Q: The target is an archaeal 4Fe-4S domain-containing protein: MEDEILEILKKLPGLNCKQCGYNSCEELAGRIAKGLAKFEDCVVIKAGKKVILKIDDKEVPLGKFVQNFMKNVTLGMISSLKEVELKPGSTIELRFKVGEDDLR

The starting minibinder is: MKEFDFNFDLSLFDNKKLRKLAKGFQKGFNKGFREAGDDEDIDIAFRIAAILFKVFAKSQGVSKEDQEAVDQFLKHIEEEMKKLKEE

Predicted complex (target, then binder):
Amino acid sequence: MEDEILEILKKLPGLNCKQCGYNSCEELAGRIAKGLAKFEDCVVIKAGKKVILKIDDKEVPLGKFVQNFMKNVTLGMISSLKEVELKPGSTIELRFKVGEDDLR
Amino acid sequence: MKEFDFNFDLSLFDNKKLRKLAKGFQKGFNKGFREAGDDEDIDIAFRIAAILFKVFAKSQGVSKEDQEAVDQFLKHIEEEMKKLKEE
Repeated sequence: MEDEILEILKKLPGLNCKQCGYNSCEELAGRIAKGLAKFEDCVVIKAGKKVILKIDDKEVPLGKFVQNFMKNVTLGMISSLKEVELKPGSTIELRFKVGEDDLR
Repeated sequence: MKEFDFNFDLSLFDNKKLRKLAKGFQKGFNKGFREAGDDEDIDIAFRIAAILFKVFAKSQGVSKEDQEAVDQFLKHIEEEMKKLKEE
């Protein structure tokens, strides 16, 4: 029981922003463990559930793991930028041309 | 059980902007890796993440020396991921 809550808590963002309606991510994790809430009740998780990849304007289908991985890596880097402000509901769009040195 | 946290020597980057970027990349990488199953498409995810890191590094203004550090950083992470897959 407590081990299940800890595993669930590790999968949450850990921001304790209270926007899900609970006082902490630990509280949400406890309710998820009891089947009384869902991961999607976290507004951060809900907002970032889909990543769209386009190559030459053609959408490439991605599995859930790849989408989540790309989102976490991108958010980690964007959060390191000095003049960037992110809030729930923000959309992020990346567009760049691939050079030969990018493919090495 | 959770020895999946990658900890790269960020002092490899003399550029402070790149050091912060690599720190953010490492944190996001580790979080994404911990959320993944063991046998998902990790190689594809890493290849995409590596391209993204290179693009972000270029956007911060990189010298040739910085580019060498970026390449070494990504190569070390790839090698560590391969070791974990073999175990």

Where do they meet?

A: Binder helices 1 and 2 cover a hydrophobic target surface including Phe65, Phe69, Met70, Val73, Met77 and Phe96, bordered by charged Asp101, Asp102 and Arg104. All structures and binding effects here are predictions, not experimental findings.

Q: In binder helix 2, Leu52 touches target Phe96, Phe56 touches Met77, Ile78 and Leu94, and Lys58 pairs with Asp101 and Asp102. Does Leu52Met/Phe56Tyr/Lys58Asn tend to improve or spoil binding?

A: It is predicted to spoil it. No reliable pose emerges; lost charge pairing or disturbed packing could be responsible.

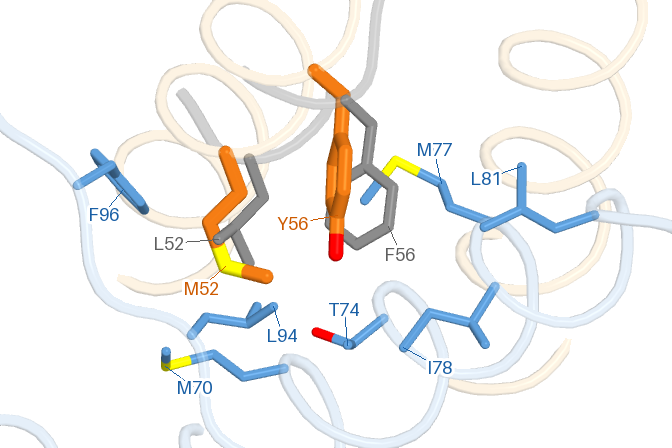
Phe56Tyr and Leu52Met near target Met77, Leu94 and Phe96, with old side chains gray, new ones orange and target residues blue. Each close-up shows one of several predicted models, with close polar atoms joined by dashes; the text goes by what most predictions agree on, which may be fewer bonds.

Q: Binder Phe33 grazes target Phe69, Ala45 meets Phe65 and Phe69, and Lys54 hydrogen-bonds to Asp101's backbone. Tell me whether Phe33Lys/Ala45Ile/Lys54Tyr affects binding.

A: Predicted binding weakens. All three keep their partners, but binder Leu52 loses target Phe96, perhaps because added bulk shifts helix 2.

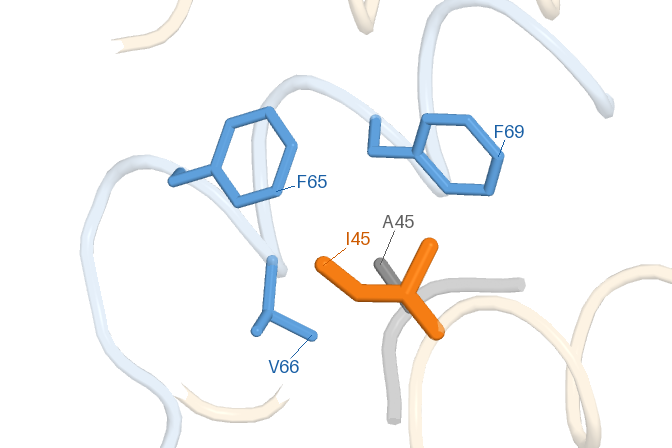
Ala45Ile beside target Phe65, Val66 and Phe69.

Q: Binder loop residue Glu35 hydrogen-bonds to target Asn68 and Asn72, while Ile48 touches Met70. Does Glu35Gln/Ile48Leu give better affinity than the incumbent, the best design so far?

A: Yes, better predicted affinity, so both carry forward. Gln35 has no lasting contact, but Leu48 adds target Leu53 and binder Leu52 gains Met70. Leucine's shape may suit this hydrophobic patch.

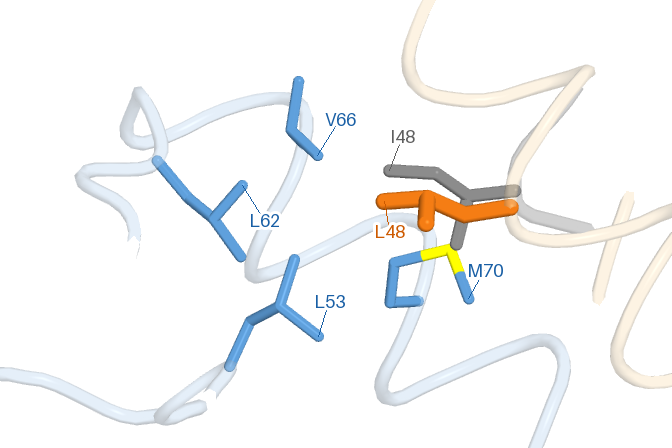
Ile48Leu beside target Leu53 and Met70.

Q: Binder Phe25, in helix 1, covers target Val73 and Met77, Gly37 has no steady partner, and Ala49 skims Phe69, Met70 and Val73. Does Phe25Thr/Gly37Trp/Ala49Arg help or hurt?

A: It hurts predicted binding badly, leaving no trustworthy pose. Removing a ring and burying a charge are both plausible causes.

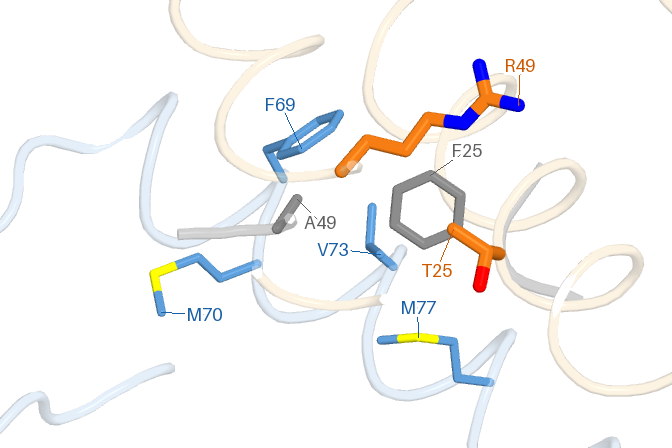
Phe25Thr and Ala49Arg near target Phe69, Val73 and Met77.

Q: Binder Phe29 rests on target Phe69, and Phe56 on Met77, Ile78 and Leu94. Does Phe29Val/Phe56Met affect binding?

A: Not appreciably, in the prediction; the incumbent stays. Val29 keeps Phe69, and Met56 keeps only Met77. Binder Leu52 trades target Phe96 for Thr74, Met77 and Leu94, possibly compensating.

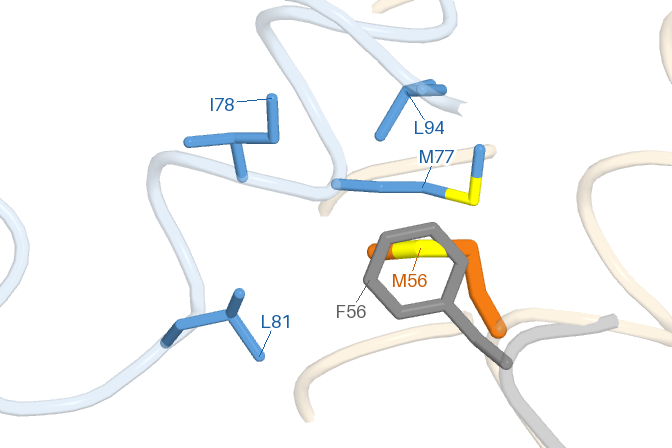
Phe56Met near target Met77, Ile78 and Leu94.

Q: Binder Gly28, in helix 1, brushes target Asn72 and Val73; Gln35 has no lasting contact. Does Gly28Ile/Gln35Leu raise affinity?

A: No, predicted affinity is far poorer, with no dependable pose. A side chain at 28 may crowd the target helix.

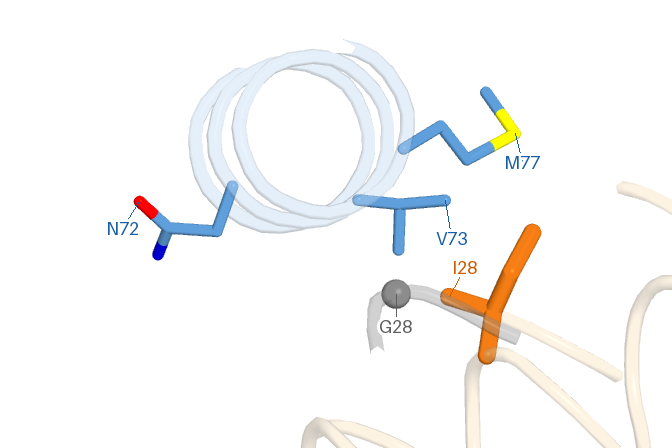
Gly28Ile near target Asn72 and Val73.

Q: Binder Ala49 skims target Phe69, Met70 and Val73, and Phe53 lies on Met77. Does Ala49Gly/Phe53Trp improve or spoil binding?

A: Neither, as modelled, so the incumbent stands. Gly49 only grazes Phe69 and Trp53 only grazes Met77. Binder Phe33 gains target Phe65, perhaps offsetting the looser packing.

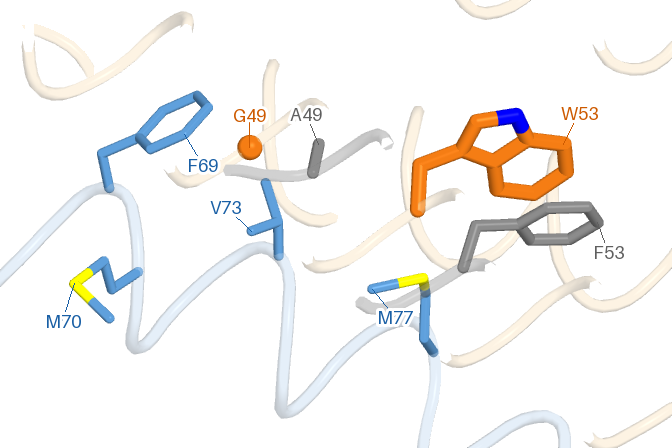
Ala49Gly and Phe53Trp near target Phe69, Val73 and Met77.

Q: Binder Gly28 brushes target Asn72 and Val73, while Leu52 spans Met70 and Phe96. Tell me whether Gly28Thr/Leu52Tyr affects binding.

A: Predicted binding weakens sharply, and the pose becomes uncertain. Both changes add bulk and a hydroxyl where space may be tight.

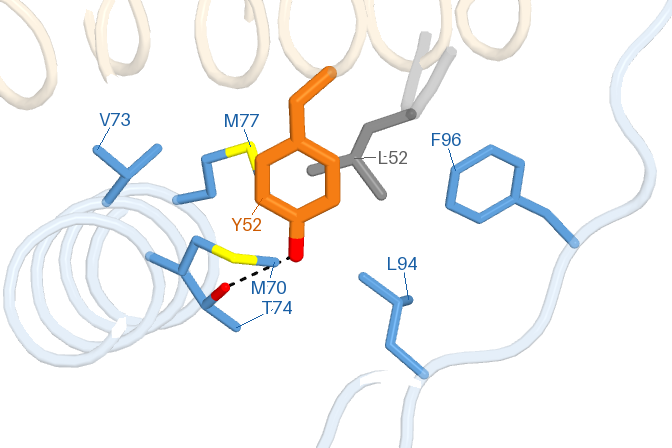
Leu52Tyr near target Met70 and Phe96.

Q: Binder Phe46 grazes target Phe69, and Phe56 sits against Met77, Ile78 and Leu94. Does Phe46Leu/Phe56Tyr beat the incumbent's affinity?

A: No, predicted affinity is poorer. Leu46 loses its slight contact, while Tyr56 keeps its partners. Its hydroxyl may be unwelcome among them, though this step doesn't isolate that.

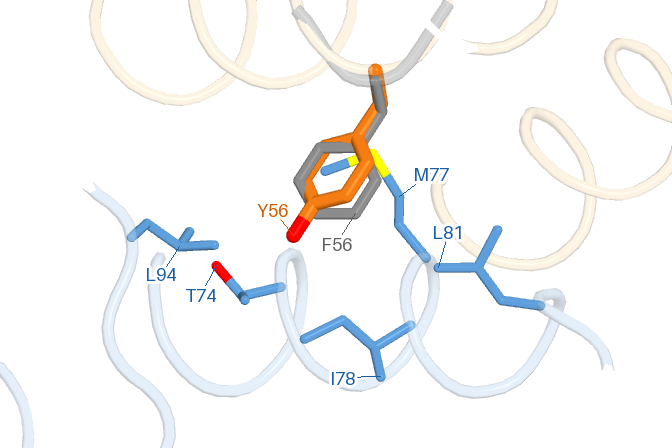
Phe56Tyr beside target Met77, Ile78 and Leu94.

Q: Binder Glu40 has no steady partner; Lys54 touches target Asp102 and hydrogen-bonds to the backbones of Asp101 and Arg104. Does Glu40Arg/Lys54Arg help or hurt?

A: It helps predicted binding, and both join the incumbent. Arg40 holds no contact. Arg54 keeps Asp102 but loses those hydrogen bonds and nears the like-charged Arg104. Binder Ile51 gains target Leu103, yet the contacts don't clearly explain the improvement.

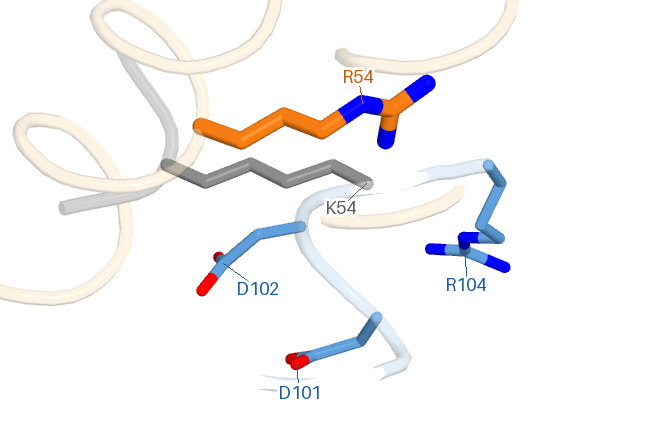
Lys54Arg near target Asp101, Asp102 and Arg104.

Q: Binder Lys20 grazes target Ser80, loop residue Gly32 skims Phe65, Asn68, Phe69 and Asn72, and Ala49 now touches Val73. Does Lys20Leu/Gly32Asn/Ala49Ile affect binding?

A: Predicted binding improves, and all three are kept. Leu20 still only grazes Ser80. Asn32 meets Phe69 and hydrogen-bonds to Asn72, while Ile49 covers Phe69, Met70 and Val73. Binder Phe4 and Met81 also reach target Phe69. Filling space around that ring probably helps, though the credit can't be divided.

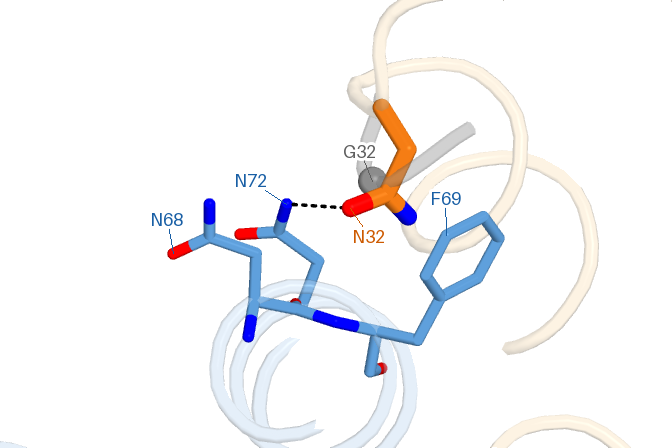
Gly32Asn beside target Asn68, Phe69 and Asn72.

Q: Binder Leu21 touches target Met77, Gly28 brushes Asn72 and Val73, and Phe56 meets Met77, Ile78 and Leu94. Does Leu21Ile/Gly28Ser/Phe56Met raise affinity?

A: No, predicted affinity is much poorer. Ile21 adds Leu81, Ser28 presses on Val73, and Met56 retains only Met77. Binder Phe4 and Ala45 lose contacts. Since Met56 was tolerated earlier, serine may be displacing the binder.

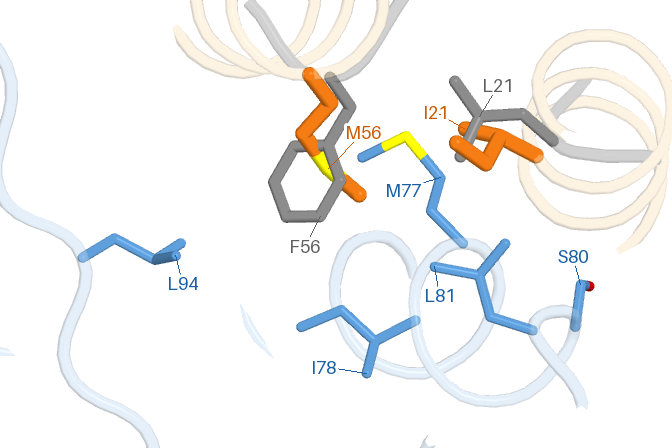
Phe56Met and Leu21Ile near target Met77, Ile78, Leu81 and Leu94.

Q: Binder Leu21 contacts target Met77, Asp41 contacts Val66, and Leu48 contacts Leu53 and Met70. Does Leu21Phe/Asp41Leu/Leu48Glu improve or spoil binding?

A: It is predicted to spoil it severely, with no credible pose. Burying glutamate among hydrophobic residues is a likely cost.

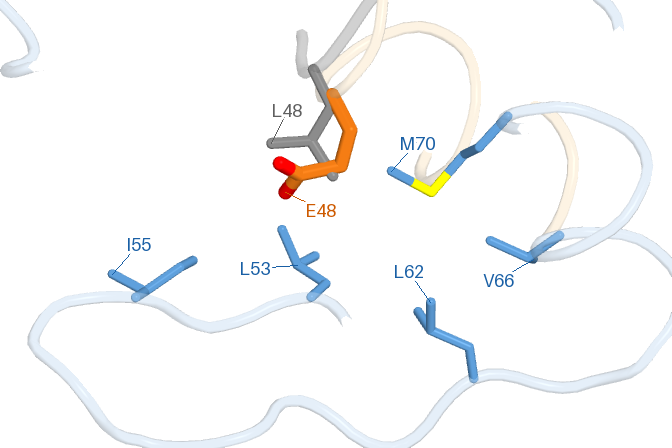
Leu48Glu near target Leu53, Leu62 and Met70.

Q: Binder Phe25 covers target Val73 and Met77, Ile49 covers Phe69, Met70 and Val73, and Phe56 covers Met77, Ile78 and Leu94. Tell me whether Phe25Tyr/Ile49Arg/Phe56Leu affects binding.

A: Predicted binding weakens greatly, and no convincing pose remains. Arginine again faces a nonpolar patch, though the other changes may contribute.

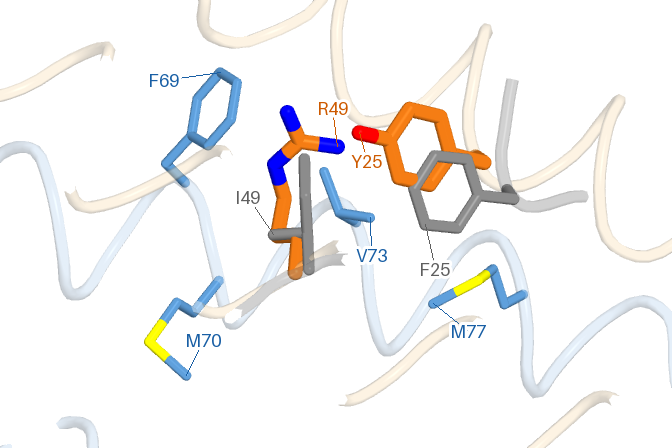
Phe25Tyr and Ile49Arg near target Phe69, Met70, Val73 and Met77.

Q: Binder Gly28 brushes target Asn72 and Val73, and Gln35 now grazes Phe65. Does Gly28Ser/Gln35Lys beat the incumbent's affinity?

A: No, predicted affinity is far poorer. Lys35 still grazes Phe65, Ser28 meets Val73, and binder Phe4, Ala45 and Leu52 lose contacts. Even serine may wedge the helices apart.

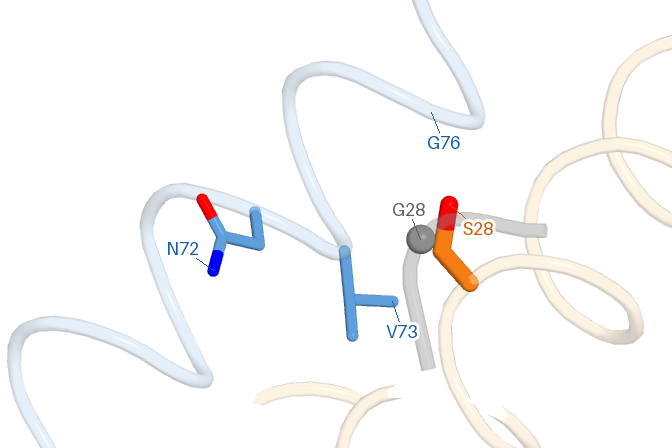
Gly28Ser near target Asn72, Val73 and Gly76.

Q: Binder Arg54 touches target Asp102 near Arg104, which Gln67 in binder helix 3 grazes. Does Arg54Gln/Gln67Ser help or hurt?

A: It hurts predicted binding considerably. Gln54 hardly reaches Asp101 and Asp102, Ser67 loses contact, and binder Asp71's salt bridge to target Arg104 disappears. Positive charge at 54 may hold this edge together.

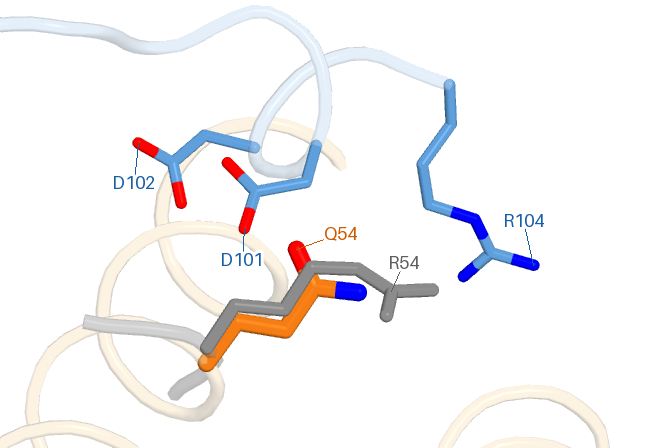
Arg54Gln near target Asp101, Asp102 and Arg104.

Q: Which design is best overall?

A: The one carrying Lys20Leu/Gly32Asn/Glu35Gln/Glu40Arg/Ile48Leu/Ala49Ile/Lys54Arg, predicted to bind far better than the start, with a confidently modelled interface: MKEFDFNFDLSLFDNKKLRLLAKGFQKGFNKNFRQAGDDRDIDIAFRLIAILFRVFAKSQGVSKEDQEAVDQFLKHIEEEMKKLKEE

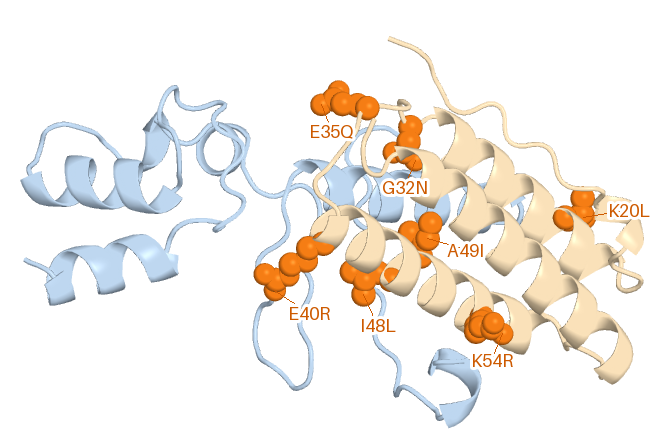
The final complex, with the target pale blue, the binder pale orange and side chains differing from the start as orange spheres.

Q: What does this target want from a binder?

A: The predictions favor a hydrophobic core: binder Leu48, Ile49 and Leu52 around target Met70, Leu21, Phe25 and Phe56 around Met77, and Ile51 and Val55 on Phe96. At the edges, they favor binder Asn32 bonding to target Asn72, positive side chains at 54 and 58 near Asp101 and Asp102, and binder Asp71 opposite Arg104.

They disfavor charges at binder positions 48 and 49, hydroxyls at 25, 52 and 56, and replacing Gly28, where every side chain tried accompanies a large predicted loss. Because changes always come in groups, each single-position preference remains an inference.